The target is HigA, the antitoxin to HigB, from Pseudomonadota: MHMHNPAHPGEILAGWLADLGTSITAFAAHIGLSRVLVSRILHAKAGITADTDLRLSDALGTTPGYWLRIQGQYDLWQASQNDRPVIERLAA

The starting binder is an antibody Fv: VH: QVQLVQSGAEVKKPGSSVKVSCKASGGKNSLYAVSWVRQAPGQGLEWMGGIDRVFGELNYAQKFQGRVTITADESTSTAYMELSSLRSEDTAVYYCARGLGLYFQMLIVVWGQGTTVTVSS VL: QSVLTQPPSVSEAPRQRVTISCSGSSSNIGGLSVNWYQQLPGKAPKLLIYYNDQRLSGVSDRFSGSKSGTSASLAISGLQSEDEADYYCAAADGTPVGVVFGGGTQLTVL

Folding the sequences together gives this model.
Amino acid sequence: MHMHNPAHPGEILAGWLADLGTSITAFAAHIGLSRVLVSRILHAKAGITADTDLRLSDALGTTPGYWLRIQGQYDLWQASQNDRPVIERLAA
Amino acid sequence: QVQLVQSGAEVKKPGSSVKVSCKASGGKNSLYAVSWVRQAPGQGLEWMGGIDRVFGELNYAQKFQGRVTITADESTSTAYMELSSLRSEDTAVYYCARGLGLYFQMLIVVWGQGTTVTVSS
Amino acid sequence: QSVLTQPPSVSEAPRQRVTISCSGSSSNIGGLSVNWYQQLPGKAPKLLIYYNDQRLSGVSDRFSGSKSGTSASLAISGLQSEDEADYYCAAADGTPVGVVFGGGTQLTVL
């Protein structure tokens, strides 16, 4: 699927936490990450790593890799908006 | 807190179509996942289908396949559900809802106010 | 026909405790999480319990959920007249966005 300007995974996660009524401090403690890191993720200042995805999977019931897929779509779109070098197809 | 506001009540004739809208108040990324659920008078909740805007996945309940179309417009934060070939048994309240965990464990959290659709001749 | 089976109605006196059951199968409740919704008369449903036993913020601790095998239960203690509503269990249906609801249980507080 071709996503136009996809959301940062932290933006989506922030919506989930708001819907569930969970504070940043309580959630960070629950998943064993610093409040600072979680805050940076929620404000789109840090990405979601594989370790973070697995912690979110345990806490929120998402399939492992769910948040990484969102991160990947975001990163791909962001990179596609920059000037790109021309790279030729590799001959088989 | 996100609110989902649906279009107004509709009265339709059998054989026609209805298109219900659902607008989120929280900005352009507020409709990352939407489900449509209906409830006939005196009956239970019936899931009709859903769209995952994040992954672009779309599923319809088998009962509604071929008659229901679910779309979303990110630029207006609005989702739509269109039900065609209406029958009297399609008289119901139609809800949109924002879901979480859209990959294999969907959790519906925020519900719209509902849109009453009456099908009568 | 719902794949999740709930009793059509339950009743109990004020201040007492009631449980509402939800029976499913290994393909839904057995392997996936159960959520519970309250629908007050004339209103849209609202989420009470998610992921089997987690209360949504703002939901009274009189409400609790549990899951065992292919069955789930919603318990309501200290019953009040405001608890009179329809209650639905729900689970994923094994597809990316699919949801199945139980048939609903009408709670009457005598």

The site is mostly helical. One stretch of HigA presents I12, W16, D19 and L20, and another presents Y66, R69, I70 and Q73. The antibody's heavy chain reaches both, while its light chain meets L20 and the loop beginning after L60.

Binder residues are marked heavy or light, numbered sequentially along each chain; all others are HigA's. Every structure and binding outcome here is computed, not measured. Each design is built on and compared with the best so far, the incumbent.

## Design 1: heavy 32 and 100

Mutating Y to N at heavy position 32 and L to P at heavy position 100 gives a poorer predicted binder. Heavy Y32 lies against I12 and W16, whereas asparagine only grazes I12. Proline keeps W16, adding a backbone hydrogen bond, but loses L20. Reduced hydrophobic contact probably explains the drop, and the starting design stays.

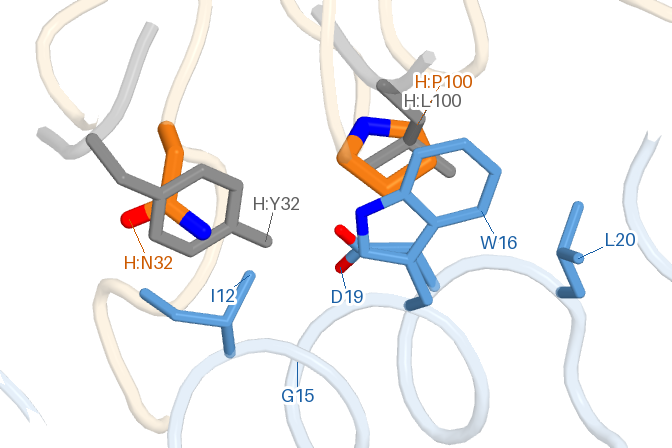
Heavy Y32N and L100P near I12, W16 and L20, with old side chains gray, new ones orange and target residues blue. Each close-up shows one of several predicted models, with close polar atoms joined by dashes; only those that persist from model to model count as bonds in the text.

## Design 2: heavy 103 and light 56

With Y to G at heavy position 103 and L to H at light position 56, predicted affinity holds about level. Glycine gives up a hydrogen bond to R69, while histidine keeps the L20 contact and bonds to D19's backbone. These may cancel, or neither may matter much. Neither mutation is kept.

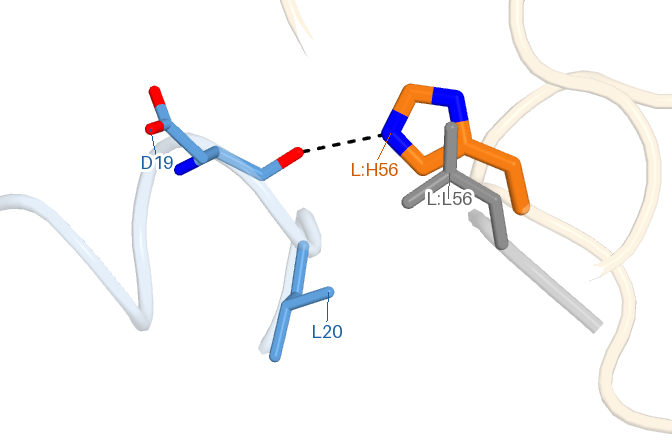
Light L56H beside D19 and L20.

## Design 3: heavy 33 and 100

A to I at heavy position 33, paired with L to H at heavy position 100, is expected to make a stronger binder. Heavy 33 has no consistent contact either way. Histidine, in CDR-H3, trades leucine's L20 contact for a hydrogen bond to D19 while staying against W16. A polar ring plausibly suits a spot between an aromatic and an acid. Both mutations enter the incumbent.

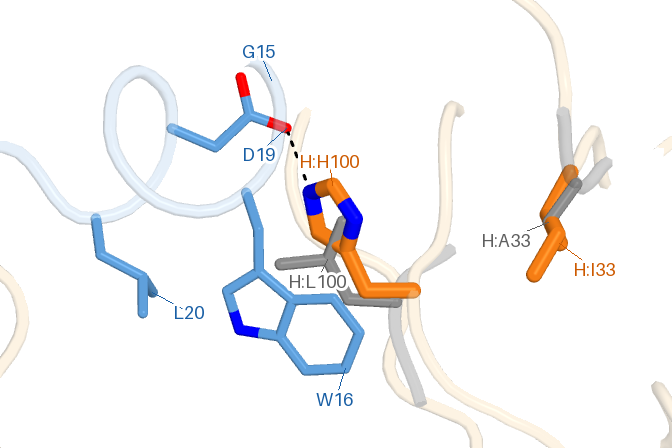
Heavy L100H and A33I, with W16, D19 and L20.

## Design 4: heavy 102 and light 56

Predicted affinity rises with L to T at heavy position 102 and L to F at light position 56. Threonine loosens a contact with Y66, and phenylalanine rests on L20 as leucine did. Heavy Q105 also gains contact with T62 and a hydrogen bond to G61's backbone. The broader ring may cover L20 better, though neither mutation is tested alone. Both carry forward.

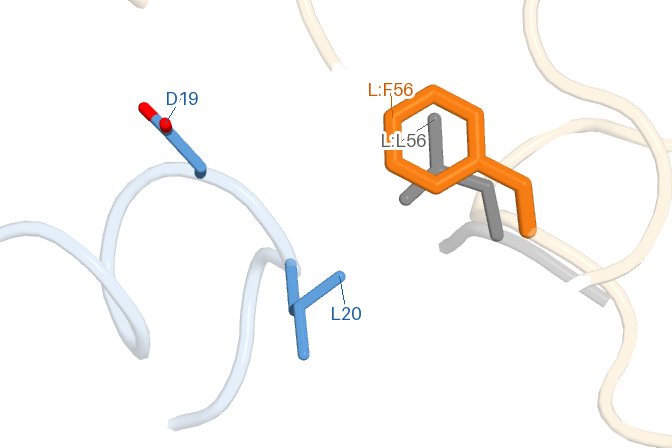
Light L56F beside D19 and L20.

## Design 5: heavy 32 and 98

This design changes Y to W at heavy position 32 and R to L at heavy position 98, and it underperforms badly in silico. In the incumbent, heavy Y32 contacts A7, E11 and I12 and hydrogen-bonds to E11. Heavy R98 forms a salt bridge with D19 and bonds to G15's backbone. Leucine can do neither, and tryptophan may be too bulky, but the mutant has no reliable modelled pose to inspect. It is dropped.

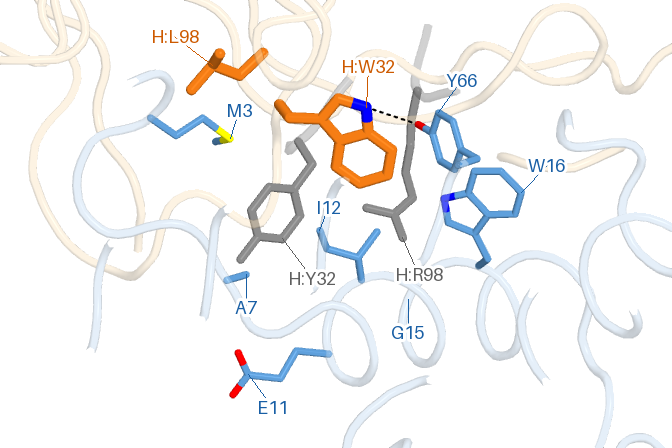
Heavy Y32W and R98L, with A7, E11, I12 and G15.

## Design 6: heavy 32 and 100

A much poorer predicted binder results from Y to M at heavy position 32 and H to I at heavy position 100. Methionine retains only I12. Isoleucine touches W16, D19 and L20 but cannot hydrogen-bond to the acid. Nonpolar packing apparently fails to replace the bonds to E11 and D19, and the incumbent stands.

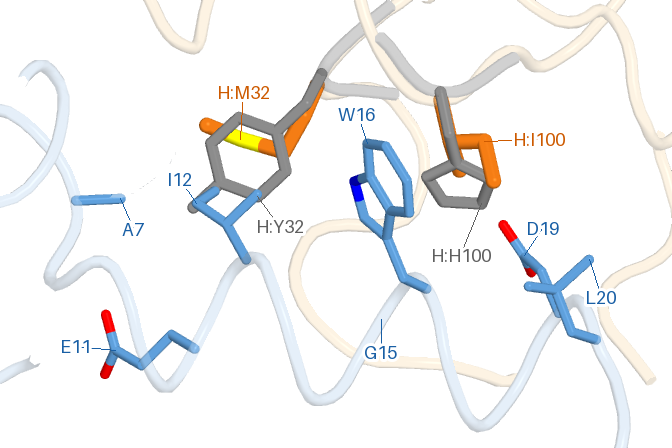
Heavy Y32M and H100I, with E11, I12, W16 and D19.

## Design 7: heavy 54 and 57

After V to Q at heavy position 54 and E to D at heavy position 57, predicted affinity falls sharply. Heavy V54, in CDR-H2, sits against I12 and I70, its backbone bonded to Q73. Glutamine keeps both isoleucines and reaches M3 and A7, but the Q73 bond goes, and heavy Y32 loses A7 and E11. The shorter aspartate loses a faint contact with R69. A longer, polar residue may disturb this hydrophobic patch. The pair is discarded.

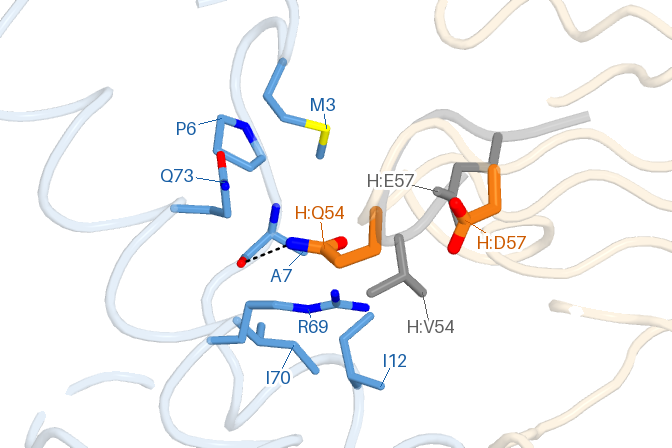
Heavy V54Q and E57D, with A7, I12, R69, I70 and Q73.

## Design 8: heavy 32 and light 50

Y to A at heavy position 32 and Y to G at light position 50 yield what is expected to be a far weaker binder. Alanine lets go of A7, E11 and I12, and glycine removes a framework ring from L20. Stripping aromatic contacts from two parts of the site is the likely cost. Both tyrosines stay.

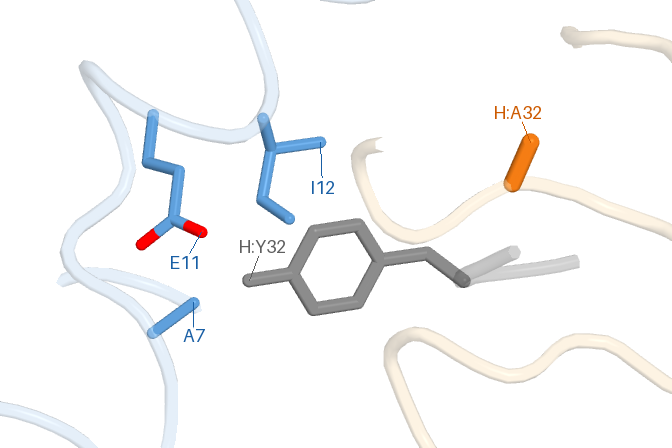
Heavy Y32A near A7, E11 and I12.

## Design 9: heavy 33 and 55

Swapping I to K at heavy position 33 and F to P at heavy position 55 lowers predicted affinity steeply. Heavy F55 spans Y66, R69, I70 and Q73, while proline merely brushes R69 and Q73. Lysine loses a marginal Y66 contact, and heavy Y32 again slips off A7 and E11. The missing ring seems the bigger loss, and proline may also distort the loop. The incumbent remains.

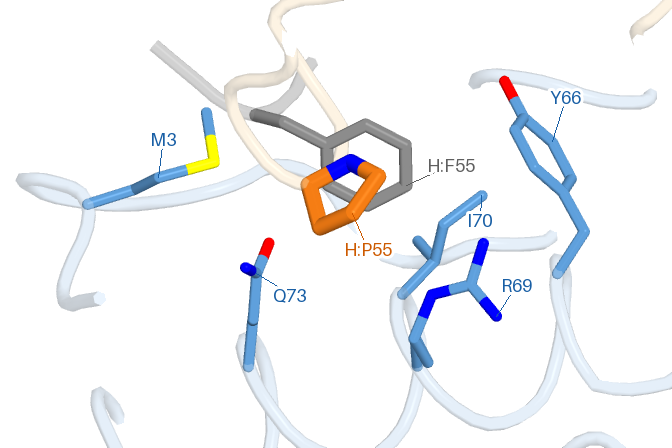
Heavy F55P against Y66, R69, I70 and Q73.

## Design 10: heavy 32 and 100

With Y to L at heavy position 32 and H to N at heavy position 100, the design is a far poorer predicted binder. Asparagine preserves the D19 hydrogen bond and adds one to W16, but leucine holds only I12. That points to the lost tyrosine contacts with A7 and E11, although histidine's ring could matter too. Neither change survives.

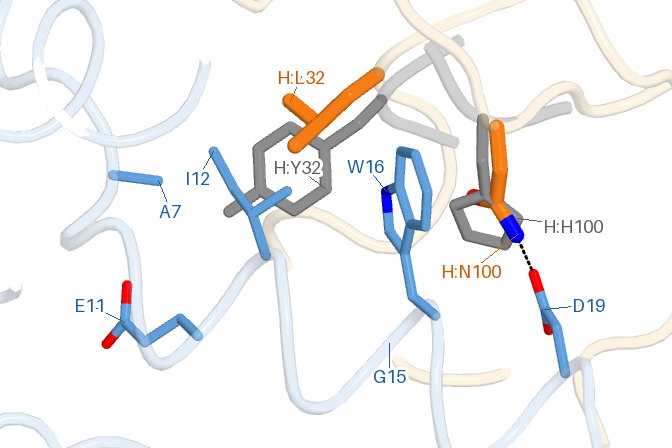
Heavy Y32L and H100N, with A7, E11, W16 and D19.

## Design 11: heavy 105 and 110

Q to Y at heavy position 105 and V to T at heavy position 110 leave predicted affinity essentially unchanged. Tyrosine abandons glutamine's contacts with G61 and T62, and threonine loses a light touch on D19. Heavy E57 gains a salt bridge to R69, which may compensate. The glutamine looks dispensable, but the incumbent keeps its place.

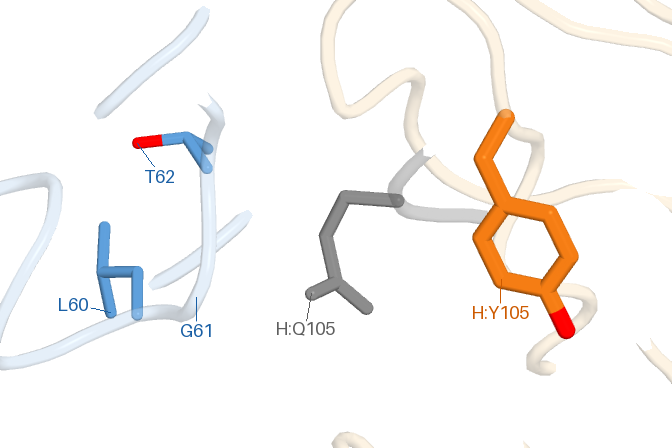
Heavy Q105Y near L60, G61 and T62.

## Design 12: heavy 105 and light 96

The design with Q to G at heavy position 105 and P to L at light position 96 outperforms the incumbent in silico. Glycine also gives up G61 and T62, and light 96 has no stable contact before or after. Elsewhere, heavy E57 pairs with R69, heavy H100 reaches G15 and heavy T102 settles on Y66. The benefit looks indirect, perhaps through altered loop flexibility. This becomes the incumbent.

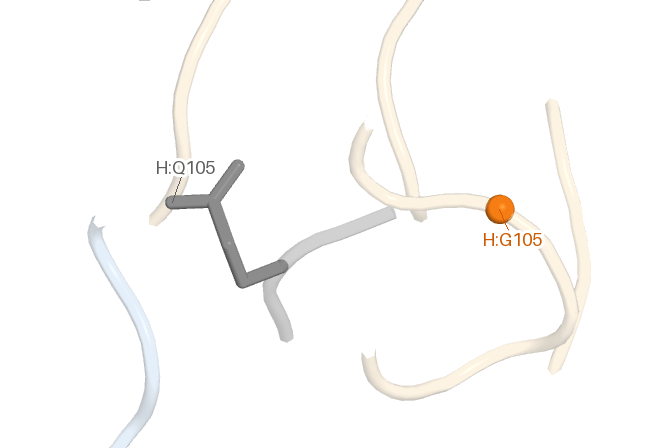
Heavy Q105G, with the old binder overlaid on the new pose and no target residue near enough to draw.

## Design 13: heavy 53 and 100

Predicted affinity falls with R to L at heavy position 53 and H to L at heavy position 100. The arginine only skims M3. Restoring leucine at heavy 100 keeps W16 but forfeits G15 and the D19 hydrogen bond, and heavy Y32 shifts too. This supports histidine's value without isolating it, and the incumbent is retained.

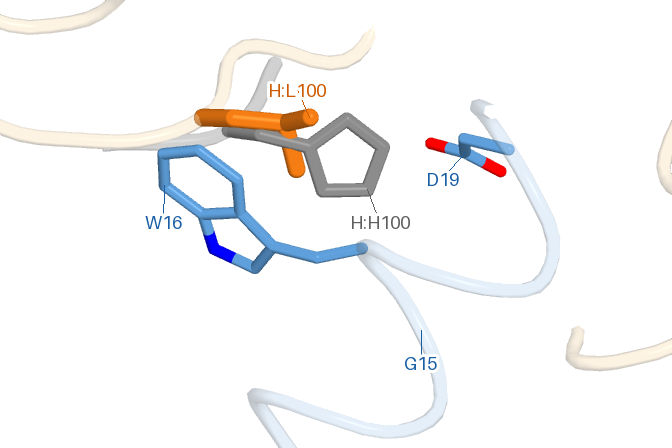
Heavy H100L with G15, W16 and D19.

## Design 14: heavy 55 and 107

F to A at heavy position 55 plus L to F at heavy position 107 is expected to bind much more weakly. Alanine loses the whole patch from Y66 to Q73. Phenylalanine at heavy 107 keeps W16 but not L20, and the pose shifts. As in design 9, removing the heavy F55 ring is a likely cause. Both mutations are dropped.

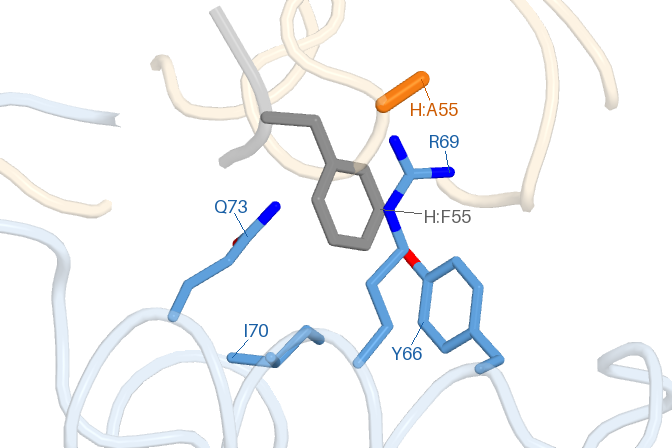
Heavy F55A facing Y66, R69, I70 and Q73.

## Design 15: heavy 56 and 109

Changing G to T at heavy position 56 and V to G at heavy position 109 makes a poorer predicted binder. Threonine exchanges a glancing contact with M3 for one with H4. Glycine loses most of valine's packing against D19, and the salt bridge from heavy E57 to R69 disappears. Either loss could contribute, and the incumbent holds.

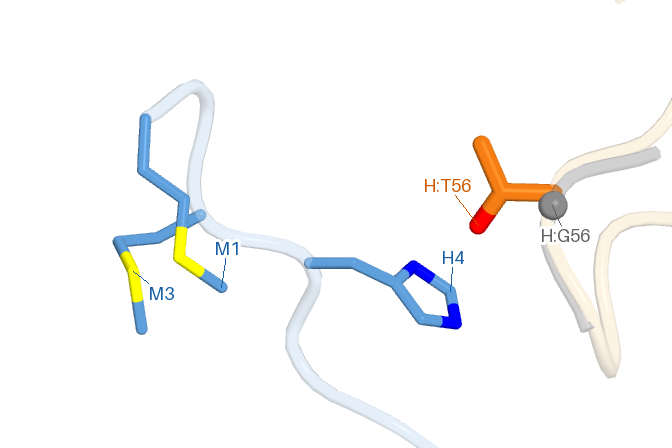
Heavy G56T near M1, M3 and H4.

## What HigA wants from a binder

Design 12 is the best overall, and a far better predicted binder than the start. It carries heavy I33, H100, T102 and G105, with light F56 and L96: VH: QVQLVQSGAEVKKPGSSVKVSCKASGGKNSLYIVSWVRQAPGQGLEWMGGIDRVFGELNYAQKFQGRVTITADESTSTAYMELSSLRSEDTAVYYCARGHGTYFGMLIVVWGQGTTVTVSS VL: QSVLTQPPSVSEAPRQRVTISCSGSSSNIGGLSVNWYQQLPGKAPKLLIYYNDQRFSGVSDRFSGSKSGTSASLAISGLQSEDEADYYCAAADGTLVGVVFGGGTQLTVL

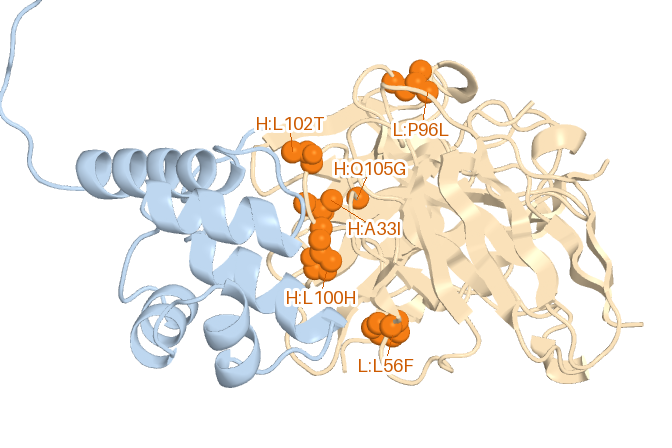
The final complex, with HigA pale blue, the binder pale orange and side chains that differ from the start as orange spheres.

Because mutations come in pairs, individual roles remain inferences. The predictions favor tyrosine at heavy 32, covering A7, E11 and I12; every design replacing it fares worse. They favor small, hydrophobic heavy V54 against I12 and I70, beside aromatic heavy F55 across Y66, R69, I70 and Q73.

Around D19, the favored arrangement is positively charged heavy R98, hydrogen-bonding heavy H100, which also lies on W16, and heavy V109 for packing. L20 suits hydrophobic cover from heavy L107, light Y50 and light F56. Heavy E57 supplies an acid for R69, while heavy 105 needs no direct contact.

The predictions argue against removing the rings at heavy 32 and 55, putting a long polar side chain at heavy 54, or making the partners of D19 at heavy 98 and 100 purely hydrophobic.